Reshaping a minibinder for phosphorylated carbohydrates phosphatase

The surface this binder covers on phosphorylated carbohydrates phosphatase has two characters. One part is built from helices, with hydrophobic side chains exposed among a few charged ones. The other is made of loops, which offer serines and backbone groups for hydrogen bonding.

The target sequence: MKKSINKGSIKAAIFDMDGLLIDSEHIIMQACIKAAQQVGITYTQAEYVELIGRAGPDAARIMIEQLGGVSNFNLVMQGLDAQLAERNNVFPLKHGALPLLKHYQANGIICSVASSSPTHHITHRLSHVGVFDYFSHITSGQEVTNGKPNPDIYLLAVKKLGLNVEECIAFEDSETGARAAIAAGLKVVVVPDLKQPSDYVRDNCHQIVASLHDWLI

The starting design, a helical minibinder of 64 residues: MFELLRRIAGAFSGSEFGRELYRFLDEVEEALRSGRASERARRIRDLDDVYRLWIDEYEERRRR

Structure prediction before any mutation:
């Protein structure tokens, strides 16, 4: 059952990209598992999920340990790179993304993106799946000093919209992204991807749904 | 020199891993160009060297 949003309050939606609009996280995880297998290493989803939400160097250190050393890590990353090159570094839409964007466009709800990715990756990936033109504004992690879970990217996204935070709703798949939106004072709908949200996110988000499709209907 | 690493960072660009790796690569390249790079940064030859430097510098900062 979908929680009611005050119709007079919501004028814009701010979307994360990876793991929310596009199915990048599952595909990258499977590419890592396949790349490890090709060099004789069994790598599991549980091991990959252990990396989610960590600072970059910590994630690297842990994955290096999981794979048995930095040389093995390097081989796996090369295999990942080759697999992503085969797909031109683009990914398919997640379930419900396009219908929701169409619905918001039809109802005058302004859509924008807030992603940790560089601007050119955001543009490239969203253009590939034909949804880039639904977004009036793009906010990239390159534009802020402090990344998620700090609120900076969402505060900037709201500023670009020229609205109050109460007039905006955010969509996120990740713990750090949800925490960033909450810290910015936004209502956030959480659509868990590879990792379930913490009790903090559960208690402070607007709603948790299984997919953007489930939110829409 | 760092093209592969930037593509890897781009693969993970929806996470702080990718964002932080991009930033680290920018810092190293700037230090090399400006002549202010550490000896370890000047000796980087492959991916292994970059990741080890990144992790070691992160851990050093945490100890201070």
């Amino acid at each position: 059952m979908k929680k009611s949003i005050n119709k007079g309050s919501i004028k814009a939606a701010i979307f994360d990209m990876d793991g929310l609009l596009i199915d990048s996280e599952h595909i990258i995880m499977q590419a890592c598992i396949k790349a490890a297998q090709q060099v004789g290493i069994t790598y599991t989803q549980a091991e990959y999920v252990e990396l989610i939400g960590r600072a970059g160097p910590d994630a690297a250190r842990i994955m290096i340990e999981q794979l048995g050393g930095v040389s093995n890590f390097n081989l796996v990353m090369q295999g990942l790179d080759a697999q992503l090159a085969e797909r031109n570094n683009v990914f398919p839409l997640k379930h419900g993304a396009l219908p929701l964007l169409k619905h918001y466009q039809a109802n005058g709800i302004i859509c924008s993106v807030a992603s940790s990715s560089p601007t050119h990756h955001i543009t490239h990936r969203l253009s590939h799946v034909g949804v880039f033109d639904y977004f009036s504004h793009i906010t990239s992690g390159q534009e802020v000093t402090n990344g998620k879970p700090n609120p900076d990217i969402y505060l900037l996204a709201v500023k670009k919209l020229g609205l109050n935070v109460e007039e905006c709703i955010a969509f996120e798949d990740s713990e750090t992204g949800a925490r960033a939106a909450i810290a910015a004072g936004l209502k956030v709908v959480v659509v868990p991807d590879l990792k379930q949200p913490s009790d903090y996110v559960r208690d402070n988000c607007h709603q948790i749904v299984a997919s953007l499709h489930d939110w829409l209907i | 020199m760092f093209e592969l690493l930037r593509r890897i960072a781009g693969a993970f660009s929806g996470s702080e891993f990718g964002r932080e790796l991009y930033r680290f690569l920018d810092e190293v390249e700037e230090a090399l160009r400006s002549g202010r790079a550490s000896e370890r940064a000047r000796r980087i030859r492959d991916l292994d060297d970059v990741y080890r430097l990144w992790i070691d510098e992160y851990e050093e900062r945490r100890r201070r």

Each variant applies script-chosen mutations to the running best, initially the starting design, and is compared with it. Mutated residues always belong to the binder. All structures and binding effects here come from computation rather than from experiment.

1. Q: What happens with leucine in place of Glu20, proline in place of Leu47 and leucine in place of Arg52? Glu20, in helix 2, hydrogen bonds to the backbone of target Gly56. In helix 4, Leu47 rests on target Asn74 and Arg52 grazes target Val70. A: The variant ranks far worse, with no dependable bound structure. Losing the hydrogen bond or putting proline in a helix could be responsible.

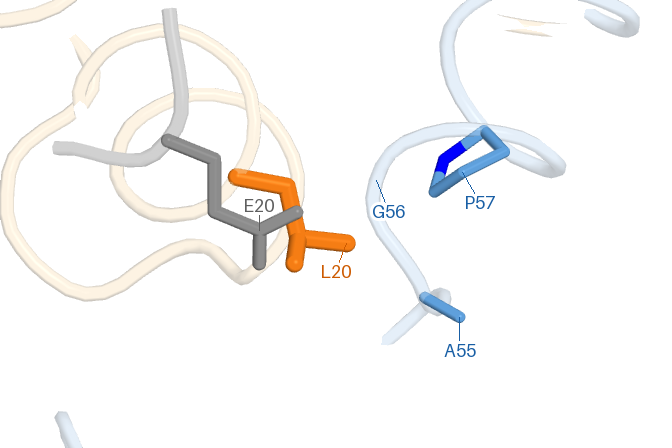
Leucine (orange, the new side chain) in place of Glu20 (gray, the old), with target Ala55, Gly56 and Pro57 in blue. Only one of the repeated predictions is pictured each time, with dashes for its possible hydrogen bonds; the description keeps to bonds found in a majority of the models.

2. Q: How does helix 1 respond to serine in place of Ala11 and glycine in place of Phe12? Ala11 only brushes the target, while Phe12 lies against target Ile28, Tyr48, Met77 and Leu80. A: The modelled interaction gets much weaker, and the binder's placement becomes uncertain. Removing the ring probably leaves a hydrophobic patch uncovered, and both mutations may loosen the helix.

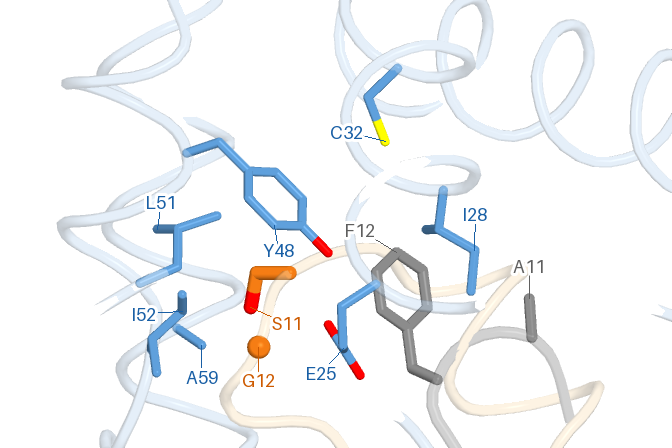
Glycine in place of Phe12 and serine in place of Ala11, overlaid on the earlier pose near target Ile28, Cys32 and Tyr48.

3. Q: What about isoleucine in place of Ala11, alone? The alanine makes glancing contact with target Ile28, Leu84, Asn89 and Arg125. A: This ranks better and becomes the running best. Ile11 nestles against target Ile28, Leu80 and Leu84. The larger side chain seems to fill hydrophobic space that a methyl group can hardly reach, shielding it from water.

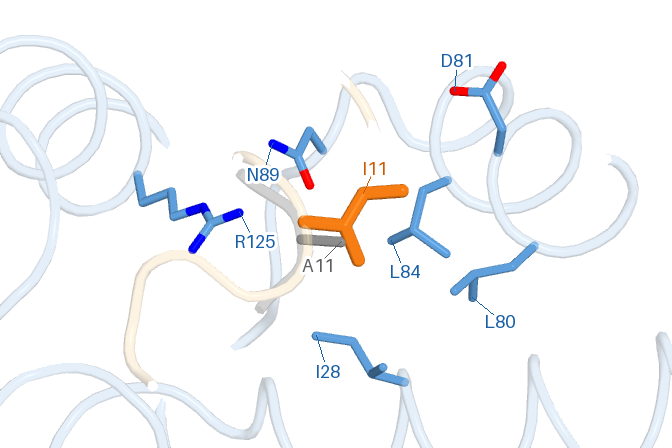
Isoleucine in place of Ala11, with target Ile28, Leu80 and Leu84.

4. Q: What follows from asparagine in place of Ser13, phenylalanine in place of Glu16 and glutamine in place of Tyr51? Ser13, in a loop, hydrogen bonds to target Ser117 and His121. Glu16, in helix 2, skims target Arg54, Ser116, Gly147 and Lys148, and Tyr51, in helix 4, leans on target Phe73. A: The design ranks far worse and has no convincing docked arrangement. Crowding around the loop and the loss of an aromatic contact are both plausible causes.

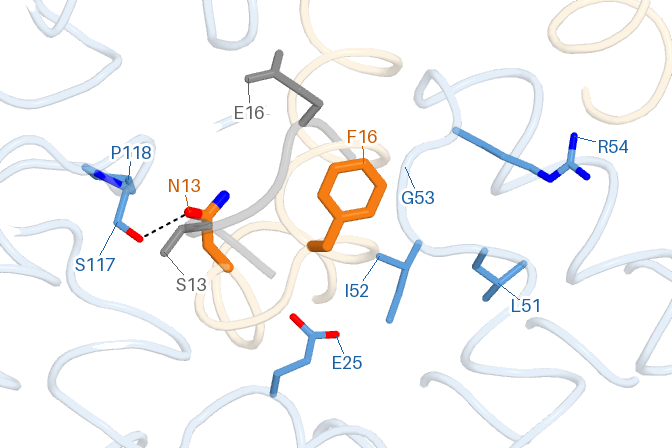
Asparagine in place of Ser13 and phenylalanine in place of Glu16, with target Arg54, Ser117 and Pro118.

5. Q: How do alanine in place of Glu16 and leucine in place of Arg52 fare? Glu16 meets the target loops only lightly, and Arg52 has no consistent partner. A: The modelled interaction gets stronger, and both mutations are carried forward. Leu52 sits on target Val70, while Ala16 makes little contact. Elsewhere, binder Phe17, Asp48 and Tyr51 gain contacts with target Phe73, Ser71 and Asn74 respectively, and binder Arg23 loses its hydrogen bond to target Thr145. Pairing leucine with valine probably helps, though this variant cannot divide the credit.

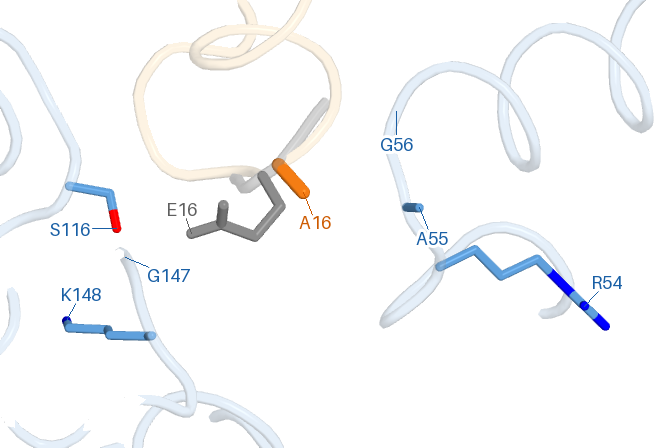
Alanine in place of Glu16, with target Arg54, Ala55 and Gly56.

6. Q: What is the effect of arginine in place of Phe12 and valine in place of Asp48? Phe12 covers target Ile28 and Leu80. Asp48, in helix 4, touches target Val70 and hydrogen bonds to target Ser71 and Asn74. A: A far worse ranking results, with no trustworthy model of the complex. A charge is likely a poor match for the hydrophobic patch, and valine's side chain cannot form hydrogen bonds.

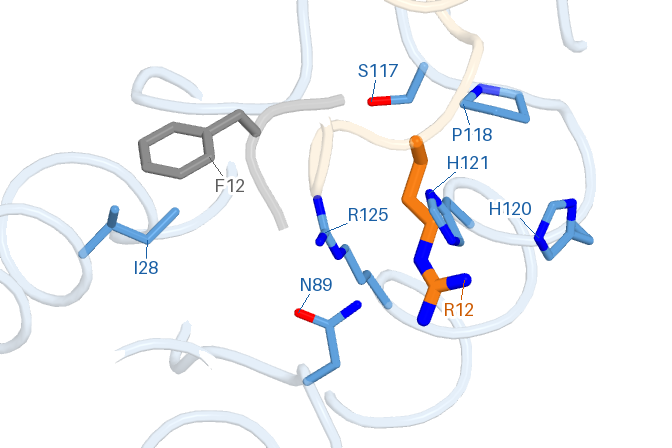
Arginine in place of Phe12, overlaid on the earlier pose near target Ile28, His121 and Arg125.

7. Q: What comes of glycine in place of Ser13 and glutamate in place of both Leu47 and Asp48? Ser13 hydrogen bonds to target Ser117, His121 and Arg125. Leu47 meets target Asn74, and Asp48 meets target Val70, Ser71 and Asn74. A: The variant ranks better and takes over as the running best. Gly13 keeps the backbone hydrogen bonds to target Ser117, and Glu47 hardly reaches the target. Glu48 lies along target Val70, Ser71 and Asn74, still hydrogen bonded to the serine. Binder Ile8 gains contact with target Asp81 and binder Gly10 bonds to target His121, while binder Arg23 regains target Thr145 and binder Tyr51 leaves target Asn74. Glycine may let the loop settle more comfortably, but no mutation is isolated here.

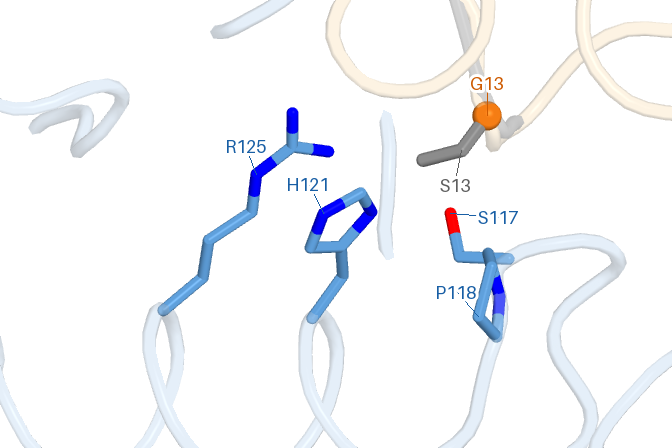
Glycine in place of Ser13, with target Ser117, His121 and Arg125.

8. Q: What if the binder has glutamate in place of Arg7 and methionine in place of Leu52? Arg7, in helix 1, forms a salt bridge with target Asp81, and Leu52 touches target Val70. A: The modelled interaction gets far weaker, leaving no clear binding position. The charge reversal is the likelier cause, since it would set one acid against another.

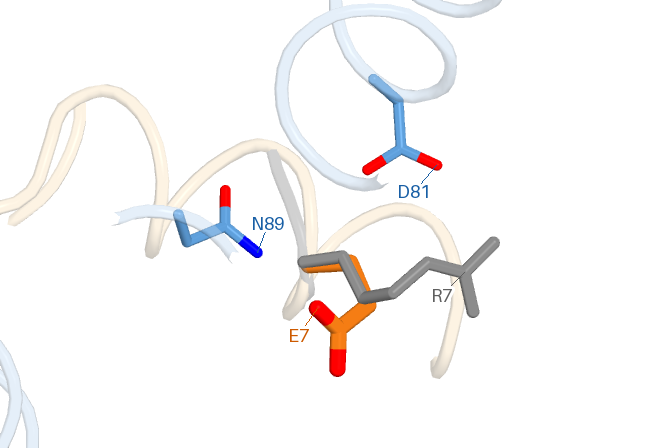
Glutamate in place of Arg7, with target Asp81 and Asn89.

9. Q: How does helix 4 take serine in place of Glu48, phenylalanine in place of Trp54 and aspartate in place of Tyr58? Glu48 hydrogen bonds to target Ser71. Trp54 covers target Gly56, Pro57 and Ala60, and Tyr58 covers target Ala55, Pro57 and Asp58. A: This ranks much worse, and the binder cannot be placed reliably. Broad rings probably suit this stretch of small residues, and the new aspartate may repel target Asp58.

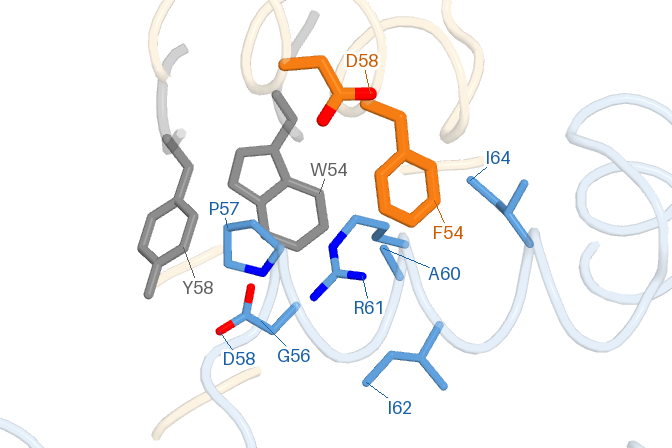
Phenylalanine in place of Trp54 and aspartate in place of Tyr58, overlaid on the earlier pose near target Pro57, Asp58 and Ala60.

10. Q: What does serine in place of Arg19 do? This helix 2 arginine hydrogen bonds to the backbone of target Val144 and Thr145. A: The ranking is essentially unchanged, so the running best stays. Ser19 just grazes target Ser116. Binder Phe12 picks up target Cys32 and Met77, binder Tyr22 reaches target Pro118, and binder Phe17 loses target Gly56. Either the arginine's bonds add little or the new contacts compensate.

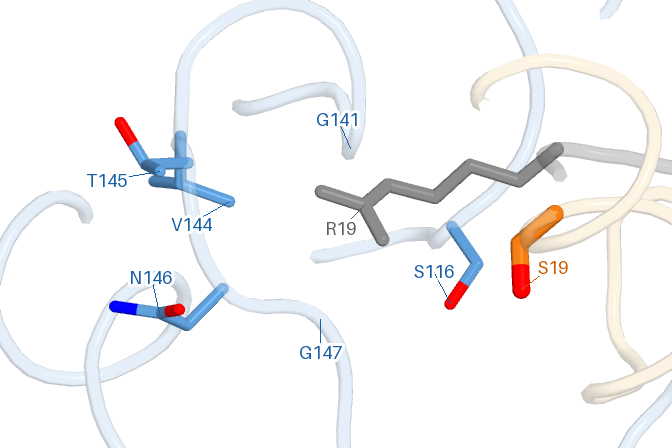
Serine in place of Arg19, with target Ser116, Val144 and Thr145.

11. Q: And threonine in place of Gly10? The backbone of this helix 1 glycine hydrogen bonds to target His121 and Arg125. A: The modelled interaction gets much weaker, and no credible complex emerges. With the backbone so close to the target, there may be no room for a branched side chain.

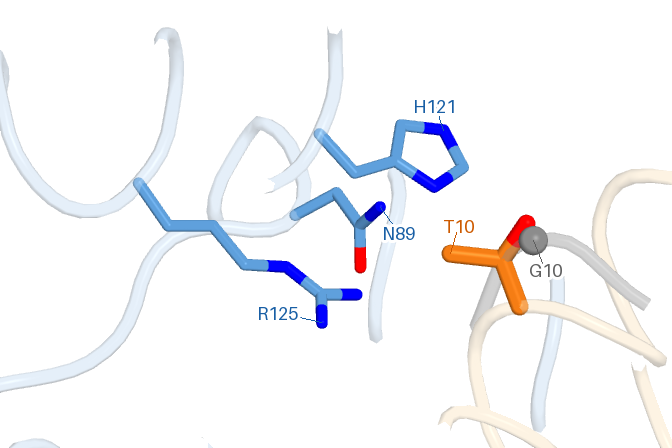
Threonine in place of Gly10, overlaid on the earlier pose near target Asn89, His121 and Arg125.

12. Q: How does alanine in place of Leu52 compare? The leucine rests against target Val70. A: It ranks worse. Ala52 has no lasting contact with the target, which suggests that leucine helps by being long enough to reach the valine.

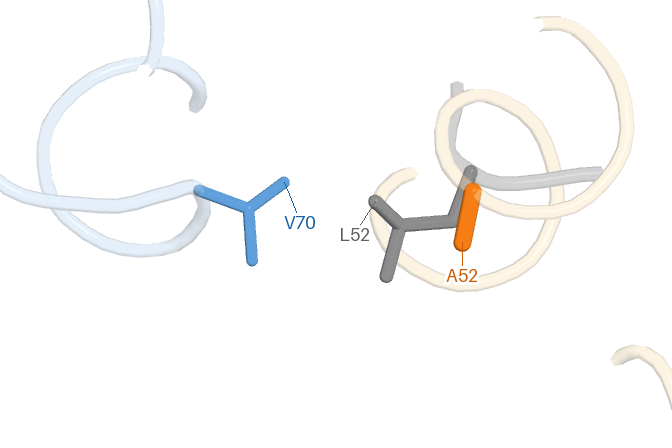
Alanine in place of Leu52, with target Val70.

13. Q: What happens with isoleucine in place of Arg19 and histidine in place of Glu48? Arg19 bonds to target Val144 and Thr145, and Glu48 spans target Val70, Ser71 and Asn74. A: The modelled interaction gets weaker. Ile19 only brushes target Ser116, and binder Arg23 gains a bond to the backbone of target Gly141. His48 keeps the same neighbours but lacks the hydrogen bond to target Ser71. Since serine is tolerated at position 19, histidine is the more likely cause, though isoleucine may contribute.

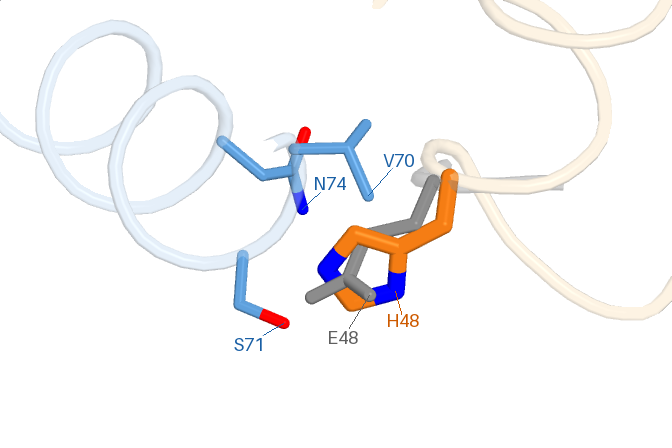
Histidine in place of Glu48, with target Val70, Ser71 and Asn74.

14. Q: What about methionine in place of Arg19 and phenylalanine in place of Tyr58? Arg19 reaches the target's loop backbone, and Tyr58 lies over target Ala55, Pro57 and Asp58. A: The variant ranks about level with the running best and is not kept. Met19 touches target Gly147, and Phe58 covers the same residues as tyrosine. The ring at position 58 appears to matter more than its hydroxyl.

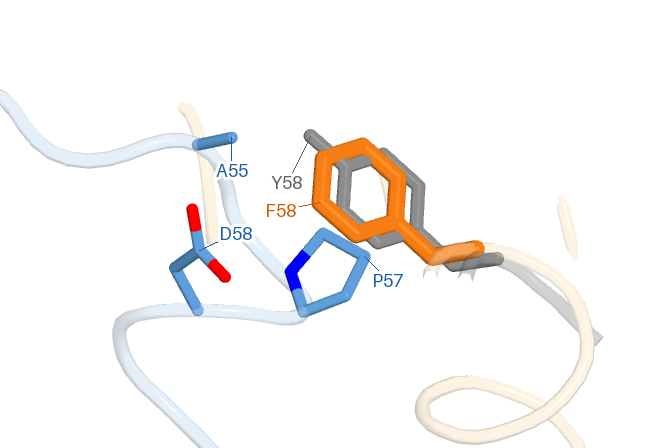
Phenylalanine in place of Tyr58, with target Ala55, Pro57 and Asp58.

15. Q: How do glycine in place of Glu48, glutamate in place of Ile55 and leucine in place of Tyr58 fare? Along helix 4, Glu48 bonds to target Ser71, Ile55 contacts target Pro57, Ala60 and Arg61, and Tyr58 shares that proline. A: They rank far worse, with the binding geometry unresolved. Glycine may destabilize the helix, while the other mutations probably spoil the nonpolar cover over target Pro57.

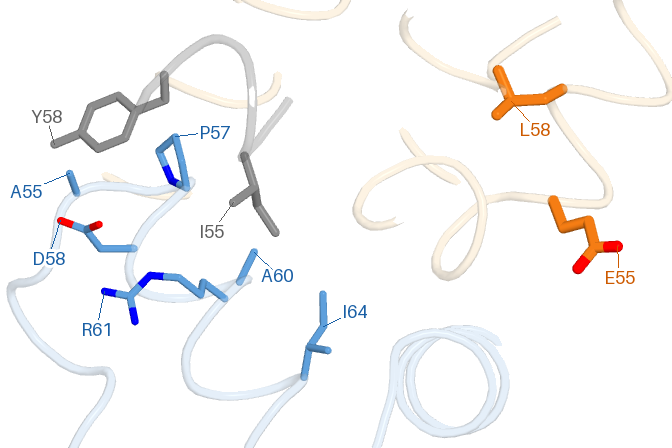
Leucine in place of Tyr58 and glutamate in place of Ile55, overlaid on the earlier pose near target Pro57, Asp58 and Arg61.

16. Q: What follows from leucine in place of Arg7, glutamine in place of Ile11 and aspartate in place of Glu48? Arg7 pairs with target Asp81, Ile11 sits among target Ile28, Leu80 and Leu84, and Glu48 bonds to target Ser71. A: The modelled interaction gets far weaker, without a reliable structure to inspect. Earlier running bests carry Asp48, so suspicion falls on removing the salt bridge and putting a polar group in a hydrophobic site.

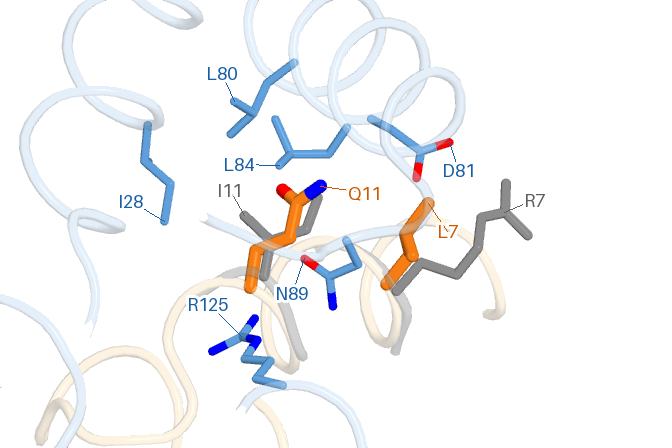
Glutamine in place of Ile11 and leucine in place of Arg7, overlaid on the earlier pose near target Ile28, Asp81 and Leu84.

17. Q: What comes of aspartate in place of Phe17, threonine in place of Arg23 and asparagine in place of Glu59? In helix 2, Phe17 contacts target Gly56, Ala60 and Phe73, and Arg23 bonds to the backbone of target Val144 and Thr145. Glu59, in helix 4, forms a salt bridge with target Arg61. A: The design ranks much worse and finds no well-defined position on the target. Burying a charge where the ring sits is probably costly, and the other, shorter side chains may miss their partners.

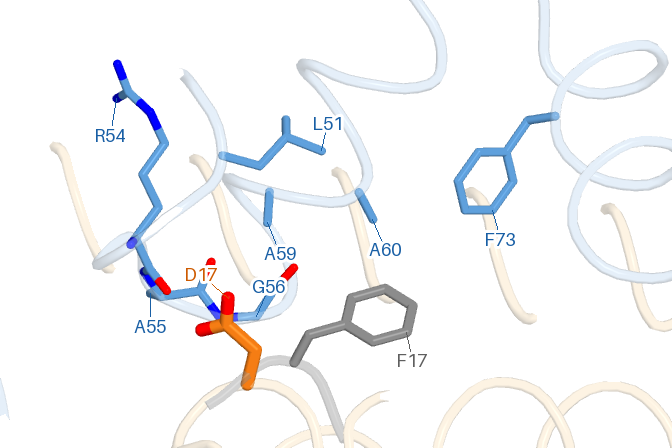
Aspartate in place of Phe17, overlaid on the earlier pose near target Gly56, Ala60 and Phe73.

18. Q: What does tyrosine in place of Phe12 do? The phenylalanine presses against target Ile28 and Leu80. A: The modelled interaction gets much weaker, and the complex is no longer predicted with confidence. Only a hydroxyl is added, so the site is probably too tight or too nonpolar to accept it.

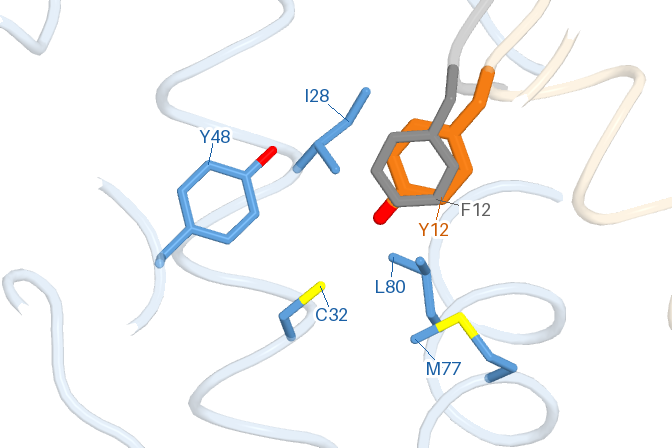
Tyrosine in place of Phe12, with target Ile28, Cys32, Tyr48, Met77 and Leu80.

The best design overall is variant 7, which ranks far better than the start and has a confidently predicted interface. It carries isoleucine in place of Ala11, glycine in place of Ser13, alanine in place of Glu16, glutamate in place of both Leu47 and Asp48, and leucine in place of Arg52.

Its sequence: MFELLRRIAGIFGGSAFGRELYRFLDEVEEALRSGRASERARRIRDEEDVYLLWIDEYEERRRR

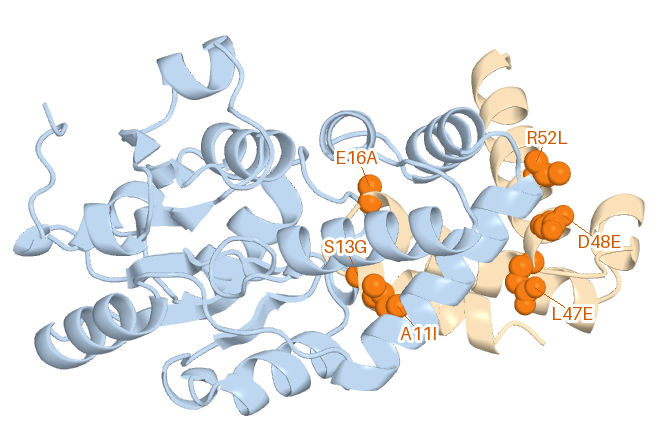
The whole final complex, with the target in pale blue, the binder in pale orange and side chains that differ from the start as orange spheres.

So what does this target want from a binder? In helix 1, the predictions favor closely fitting hydrophobic side chains, Ile11 and Phe12, on the patch around target Ile28 and Leu80. They also favor glycine at binder position 10 and, in helix 4, a leucine at 52 that reaches target Val70. Single mutations support each of these choices.

Combined mutations give less certain guidance. They point to a positive charge at binder position 7 facing target Asp81, and a small residue at 13 whose backbone pairs with target Ser117. Binder Phe17, Tyr51, Trp54, Ile55 and an aromatic ring at 58 supply nonpolar cover around target Pro57, Ala60 and Phe73, while glutamate at binder position 48 offers a hydrogen bond to target Ser71. Binder position 19 appears fairly permissive.

The predictions favor avoiding polar or charged groups at the hydrophobic sites, even a hydroxyl on binder Phe12. They likewise argue against a branched side chain at binder position 10, a short one at 52, and acids facing target Asp58 or Asp81.